Engineer: A tyrosine sits among the leucines on one helical face of our target, an ECF subfamily RNA polymerase sigma-70 factor from Micromonospora.

The target sequence is: MDADEFETFVRDSAPALRRYARAVTADPDQAEELLQQTYVRMATAWHRLVAEGGPLTYAKLTMVRLHVSRLRTIVRRARSTPAASPSAATDDVDRLRRLLAGLSPLQRVVLVMTYLNDLDDESIAAAIGRRPATVRSLRHRALLGAGLPIVRVRAEREVAG

The starting minibinder, 63 residues long, is: MKSKNFKSPGIAFLAEAINEGLLDVEQAERAFKKLIKYYKDVGDEEYAEEVEENFEEWKEEQQ

This is the structural model for those sequences.
């Protein structure tokens, strides 16, 4: 087994996979744990991954599966971050932060898999253990603006009705 | 992508991901096309055009 090839892959992929893990978790500490767990899984399977191809794709899917598994756990690490989040947010920064806070963890996963991994609904559903219809609903809600698309649809139905 | 009044957390997420360099130009183009199609499908042509303009501005900045 070529341990030098794995070490090279880790060095070359870590910056990109760390950013990906942060997109998945929205938490730098959880992202580092997720990245480390992913590499442990890859080290064990490296020979197979080289033979099959696509170690980067395997890494991204593994991260999502590990993250979804952790979301199911009833015991969660308490956030011990100081409450001193800067209150110096401007109107734009505060608005963006509130919009991002509106994403559930699973909605975030679906957006990552759709737009960053370019996966179809069936593949996403399999990875998160849900039905494709649920994937579509999660994505729809994540992309839905506050009130605008729903309000327009209801107004048109009421007029037509 | 520049700070803007985003309609949904999902759009804000994608804008942040692109600004962090998680997508190359081809990947970003595919993501924006999916986004534009979504907003057209729900009947928000005006926002779909806004998303398209943001993408074209971003793409010019990559040159």
């Amino acid at each position: 087994m070529d341990a030098d090839e794995f070490e090279t892959f880790v060095r070359d992929s870590a910056p990109a996979l760390r950013r990906y893990a942060r997109a998945v978790t929205a938490d730098p500490d959880q992202a580092e744990e997720l990245l480390q767990q992913t590499y442990v899984r890859m080290a064990t399977a490296w020979h197979r991954l080289v033979a099959e191809g696509g170690p980067l794709t395997y890494a991204k899917l593994t991260m999502v599966r590990l993250h979804v598994s952790r979301l199911r756990t009833i015991v969660r690490r308490a956030r011990s971050t100081p409450a001193a989040s800067p209150s110096a947010a401007t109107d734009d920064v505060d608005r963006l932060r509130r919009l991002l806070a509106g994403l559930s963890p699973l909605q975030r996963v679906v957006l990552v898999m759709t737009y960053l991994n370019d996966l179809d609904d069936e593949s996403i559903a399999a990875a998160i253990g849900r039905r494709p219809a649920t994937v579509r609903s999660l994505r729809h809600r994540a992309l839905l603006g506050a009130g605008l698309p729903i309000v327009r649809v209801r107004a048109e139905r009421e007029v037509a009705g | 992508m520049k700070s803007k009044n985003f309609k949904s957390p999902g759009i804000a997420f994608l804008a942040e991901a692109i600004n962090e360099g998680l997508l190359d130009v081809e990947q970003a183009e595919r993501a924006f096309k999916k986004l534009i199609k979504y907003y057209k499908d729900v009947g928000d042509e005006e926002y779909a055009e806004e998303v398209e303009e943001n993408f074209e501005e971003w793409k010019e900045e990559q040159q």

How does it meet that tyrosine?

Analyst: Binder Leu14, Ala31, Lys34 and Leu35 gather around it, at target Tyr115. Nearby, binder Phe13 lies against target Leu100, Leu111 and Val112. Every structure and outcome here is a computed prediction, with no laboratory measurement behind it.

Engineer: The first step combines Gly10→Thr in the binder's first helix with Arg30→Tyr and Ala31→Gln in its second. What happens?

Analyst: It ranks far worse than the start. Originally, binder Gly10 hydrogen-bonds backbone to backbone with target Ala142, Arg30 pairs with target Asp118, and Ala31 rests on target Tyr115. The variant cannot be placed reliably, so its contacts are unknown, and no single replacement can be blamed.

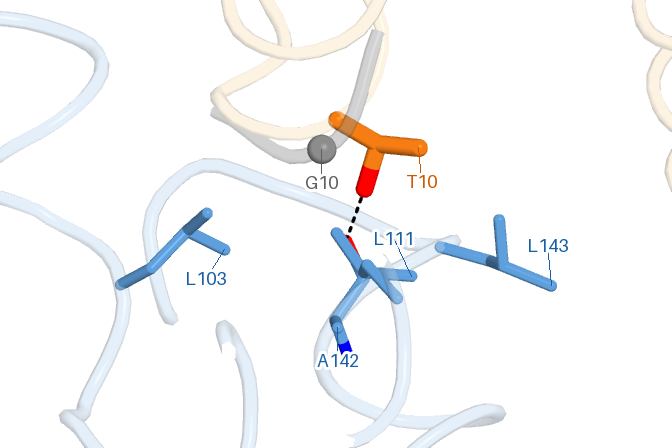
Gly10→Thr beside target Leu103, Leu111, Ala142 and Leu143, with the old residue gray, the new orange and the target blue. Only one of the repeated predictions is pictured each time, with dashes for its possible hydrogen bonds; a bond that most other predictions lack is treated as absent in the text.

Engineer: What about Glu20→Val, in the first helix?

Analyst: It is predicted to be neutral. Both side chains only graze target Arg19, suggesting the negative charge contributes little.

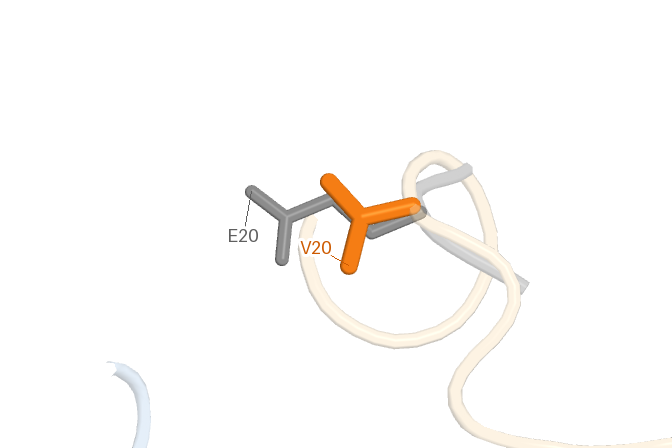
Glu20→Val, with the old binder overlaid on the new pose and no target residue close enough to draw.

Engineer: And Ser3→Leu, in the opening loop?

Analyst: That scores above the start and becomes the running best. Serine brushes target Asp92, while leucine finds no lasting partner, so the contacts leave the gain unexplained.

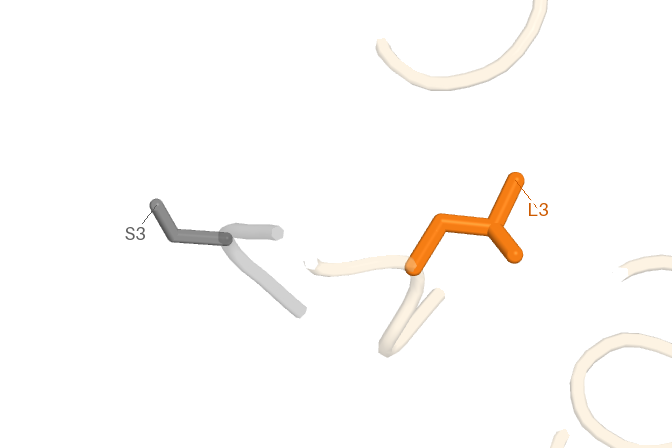
Ser3→Leu, with the old binder overlaid on the new pose and no target residue in range.

Engineer: With Leu3 carried forward, how does Glu16→Met in the first helix fare?

Analyst: It ranks about level and is not kept. Glutamate hardly reaches target Leu96, whereas methionine settles against Leu96 and Leu100. A nonpolar side chain suits those leucines, yet brings no clear advantage alone.

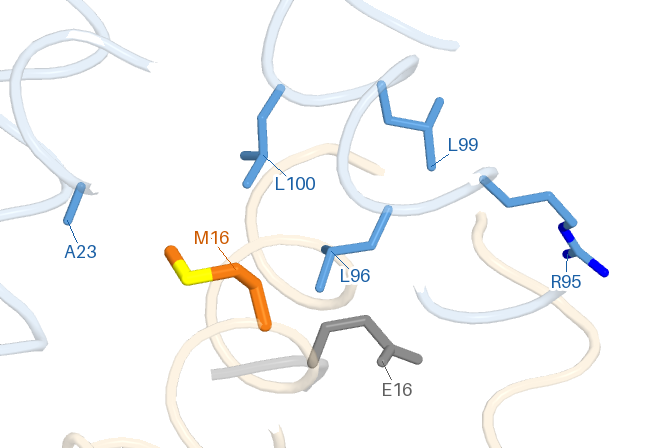
Glu16→Met near target Leu96, Leu99 and Leu100.

Engineer: Next come Ala17→Ser and Glu20→Tyr in the first helix, with Leu35→Lys in the second.

Analyst: Together they are predicted to destabilize the complex greatly. Binder Ser17, like the alanine, skims target Leu116. Binder Tyr20 lies against target Arg19 and Leu96, replacing the running best's backbone hydrogen bond to Arg19. Lys35 meets target Tyr115 where leucine met Leu143, and the binder shifts, pulling its Ser8 off Leu143 too. Charge in a nonpolar patch may be costly, but this step does not isolate it.

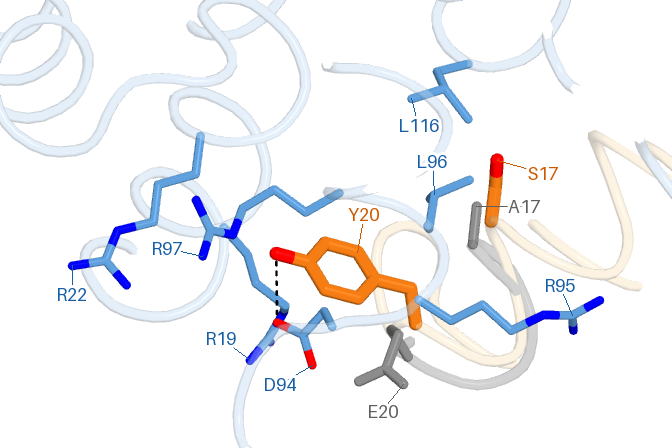
Glu20→Tyr and Ala17→Ser near target Arg19, Leu96 and Leu116.

Engineer: Does Glu49→Lys, in the third helix, matter?

Analyst: It scores about the same as the running best. Neither residue steadily touches the target, which may be why the charge reversal is tolerated.

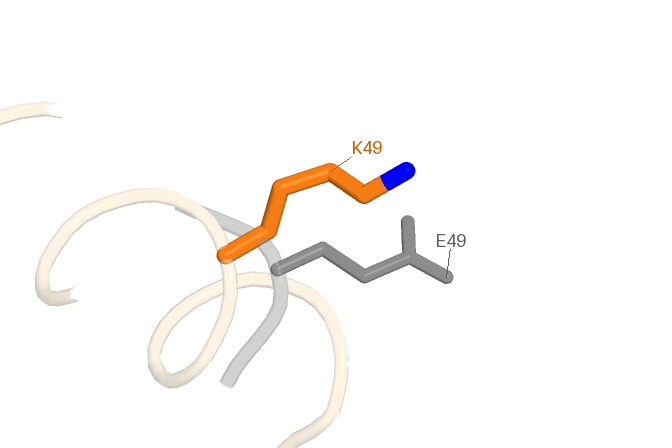
Glu49→Lys, with no target residue near enough to show.

Engineer: What of Phe13→Trp and Glu20→Phe in the first helix, plus Tyr38→Glu in the second?

Analyst: That design is far less likely to bind, by the model. Trp13 spreads across more of the target's nonpolar surface, including Leu99 and Tyr115, and Phe20 trades the backbone hydrogen bond for contact with target Arg19, Val93 and Leu96. Glu38 forms a salt bridge with target Arg139 but gives up tyrosine's hydrogen bonds to His140. The binder moves, and its Pro9 leaves target Gly102 and Leu103. The new contacts apparently cannot make up for the disturbed fit.

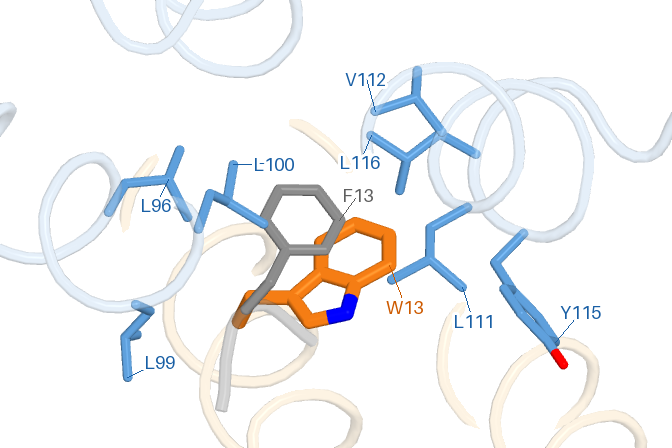
Phe13→Trp among target Leu96, Leu99, Leu100, Leu111, Val112, Tyr115 and Leu116.

Engineer: And Val25→Ala, in the second helix?

Analyst: The replacement is predicted to be neutral and is not kept. Neither side chain has a stable target partner.

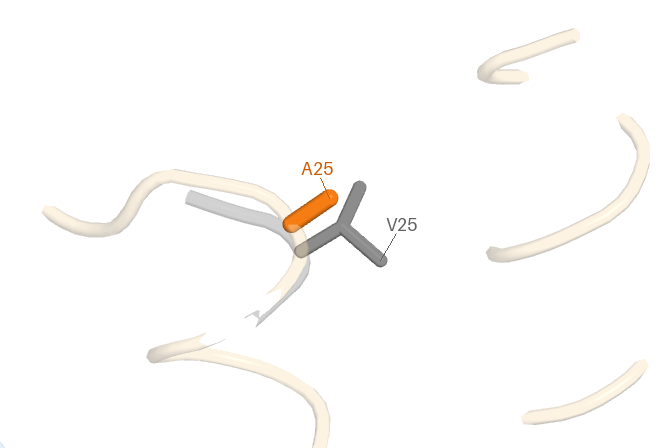
Val25→Ala, with no target residue within drawing distance.

Engineer: How about Lys7→Arg in the opening loop, Pro9→Ile in the first helix and Leu35→Phe in the second?

Analyst: They score far below the running best. Arg7 loses lysine's faint contacts, Ile9 leaves target Gly102 for Leu99 and Leu100 while keeping Leu103, and Phe35 touches target Tyr115 as well as Leu143. In the altered pose, binder Ser8 and Gly10 lose hydrogen bonds to the backbone of target Leu143 and Ala142. Proline's rigidity may help align those neighbours, though any of the replacements could be responsible.

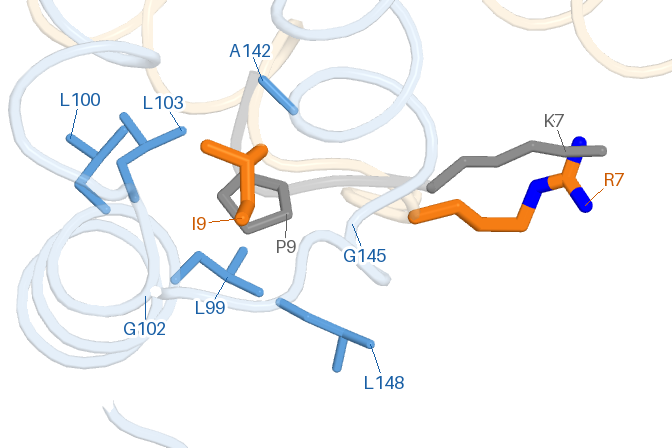
Pro9→Ile and Lys7→Arg near target Leu99, Leu103, Ala142 and Gly145.

Engineer: What does Lys7→Asn do alone?

Analyst: It ranks worse. Both residues lightly touch the target around Leu144 and Gly145, but the binder repositions and its Tyr38 loses the hydrogen bond to target His140's backbone. The cost may therefore be indirect.

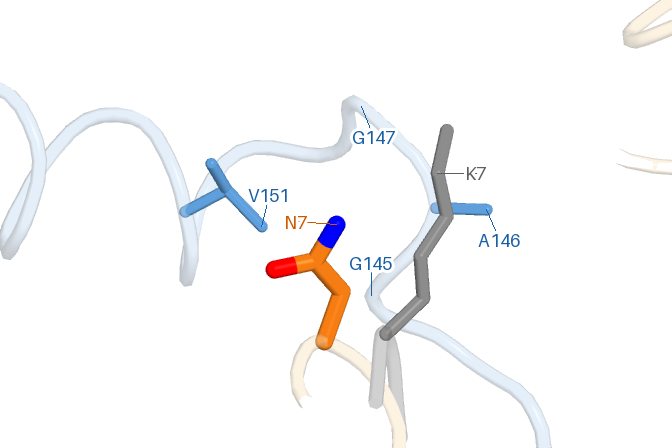
Lys7→Asn near target Gly145, Ala146, Gly147 and Val151, with the old binder overlaid on the new pose.

Engineer: Back in the first helix, Glu20→Asn?

Analyst: The ranking hardly moves. The backbone hydrogen bond to target Arg19 fades to a glancing contact, while binder Phe6 gains contact with target Leu96. As with valine, glutamate seems dispensable.

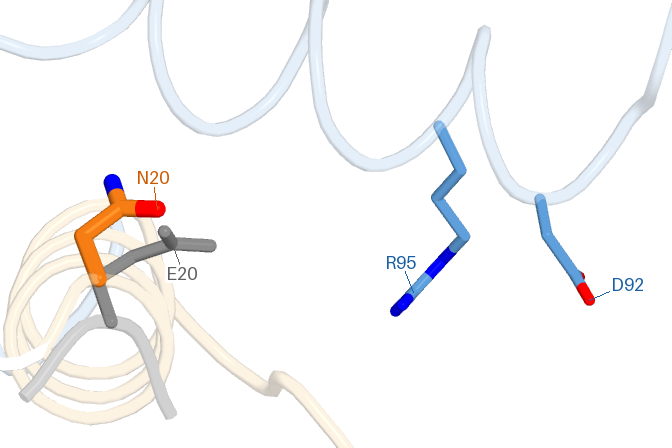
Glu20→Asn near target Asp92 and Arg95.

Engineer: And Leu23→Ala, in the loop after that helix?

Analyst: It scores level with the running best. The shorter side chain mostly withdraws from target Leu116, but binder Gln27 now reaches that leucine and hydrogen-bonds to target Tyr115's backbone, possibly compensating.

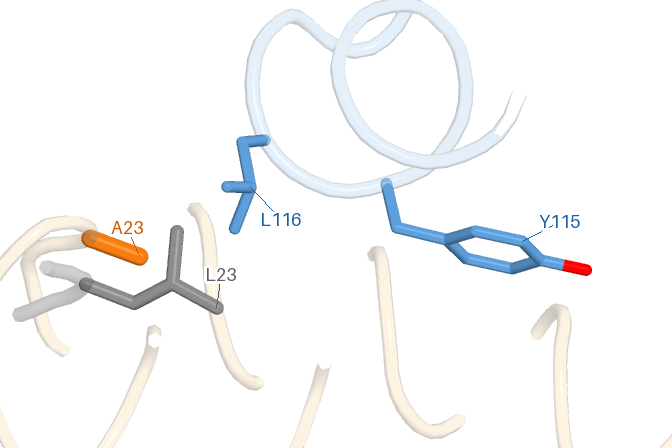
Leu23→Ala beside target Tyr115 and Leu116.

Engineer: How does Glu16→Asn compare?

Analyst: It is predicted to be neutral. Asparagine rests on target Leu100 instead of grazing Leu96, which binder Phe6 now contacts. Charged, polar and nonpolar residues all seem acceptable at position 16.

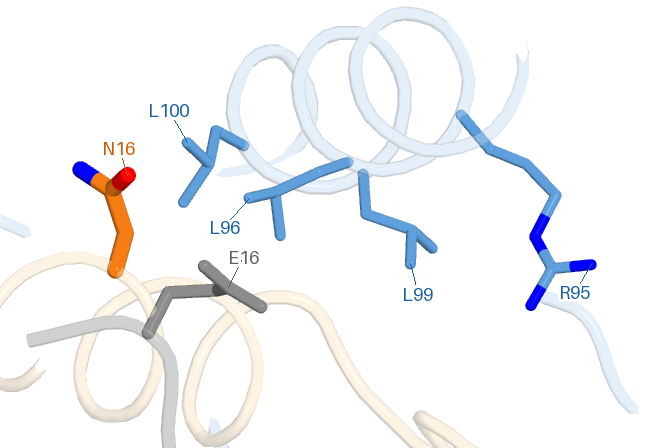
Glu16→Asn near target Arg95, Leu96, Leu99 and Leu100.

Engineer: What about Gly10→Leu, early in the first helix?

Analyst: It is predicted to be strongly deleterious. Leucine reaches target Tyr115 and Leu143, but glycine's backbone hydrogen bond with Ala142 disappears. The binder shifts, and its Ser8 loses hold of target Leu143. Having no side chain probably lets glycine bring the backbones together, which would also fit the earlier step containing threonine.

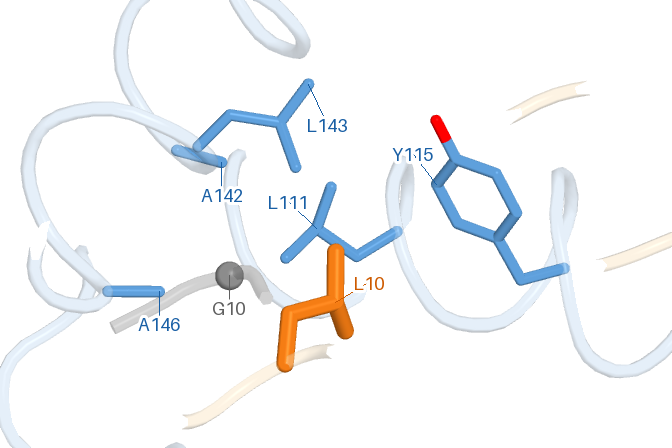
Gly10→Leu among target Leu111, Tyr115, Ala142, Leu143 and Ala146.

Engineer: And Leu22→Trp, in the loop between the first two helices?

Analyst: By the model, it is less likely to bind. Leucine leans on target Arg19, and tryptophan extends to target Arg22 and Ala23 as well. The pose changes: binder Glu16 gains a salt bridge with target Arg108, but binder Leu14 comes off Tyr115. The bulky ring may lever the helix out of place.

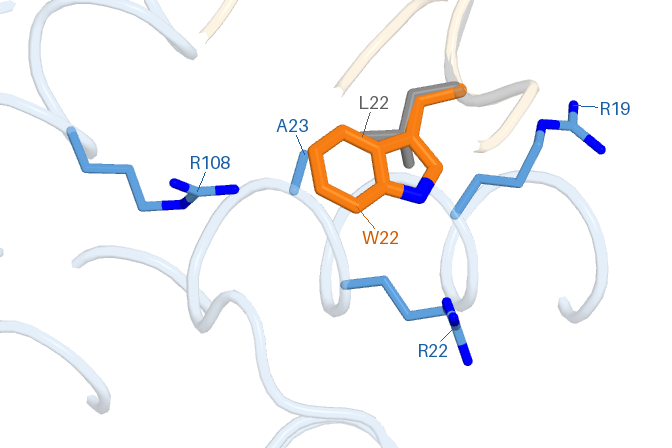
Leu22→Trp near target Arg19, Arg22, Ala23 and Arg108, with the old binder overlaid on the new pose.

Engineer: What comes of Asn5→Leu, in the opening loop?

Analyst: It ranks about the same, so the running best still carries only Ser3→Leu. Leucine lies against target Arg152, which asparagine merely brushes, and binder Phe6 meets target Leu96, without evident benefit.

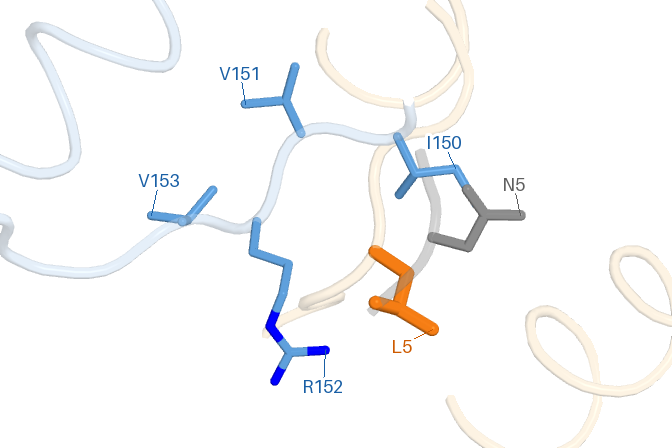
Asn5→Leu beside target Ile150, Val151, Arg152 and Val153.

Engineer: Now Glu16→Met and Val25→Ala return, together with Val42→Ile in the second helix.

Analyst: The combination is predicted to stabilize the complex and becomes the running best. Met16 again covers target Leu96 and Leu100, and Ala25 stays out of contact. Ile42 rests against target Leu144, where valine only skimmed His140. The binder resettles: its Leu3 and Phe6 meet target Leu96, and its Pro9 takes over from Ser8 at target Leu143. Better nonpolar coverage is a plausible reason. Met16 and Ala25 are each neutral alone, but Ile42 is never tried separately, so it may need their help.

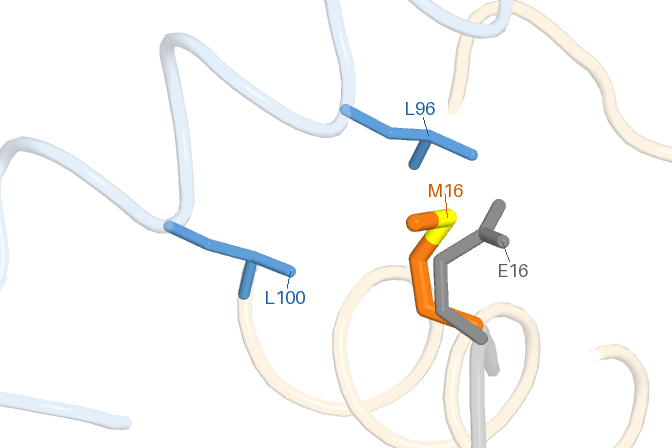
Glu16→Met against target Leu96 and Leu100, with the old binder overlaid on the new pose.

Engineer: Which design is best overall?

Analyst: That one, carrying Ser3→Leu, Glu16→Met, Val25→Ala and Val42→Ile. It ranks far better than the start, and its interface is predicted with confidence.

Its sequence is: MKLKNFKSPGIAFLAMAINEGLLDAEQAERAFKKLIKYYKDIGDEEYAEEVEENFEEWKEEQQ

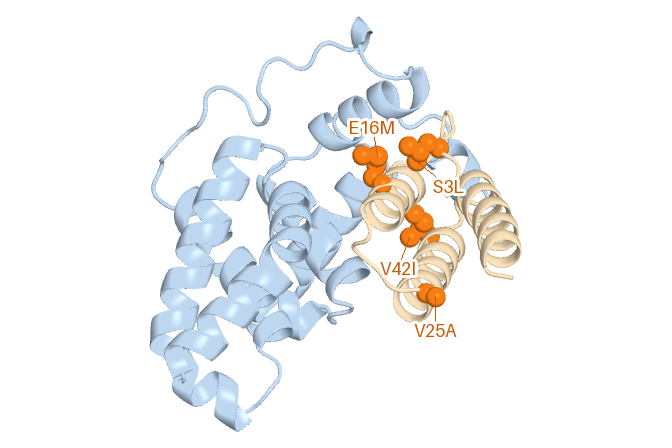
The final complex, with the target pale blue, the binder pale orange and the changed side chains as orange spheres.

Engineer: So what does this target want from a binder?

Analyst: The predictions favor nonpolar side chains over its leucine-rich face. In the best design, binder Leu3, Phe6, Phe13 and Met16 cover the patch formed by target Leu96, Leu100 and Leu111. Binder Ala31 and Leu35 meet target Tyr115, while Pro9 and Ile42 reach target Leu144. Around these, binder Tyr38 and Tyr39 hydrogen-bond to target His140 and the Leu143 backbone, and positively charged Arg30 and Lys34 pair with target Asp118. Most of those roles rest on modelled contacts rather than single replacements.

The clearest preference is for glycine at binder position 10. The predictions also disfavor tryptophan at 22 and asparagine at 7, and combined steps suggest caution at 9, 13, 35 and 38. Positions 5, 16, 20, 23, 25 and 49 tolerate the single replacements tried. Avoid adding bulk just to gain contact, since a larger side chain can touch more of the target while displacing the rest of the binder.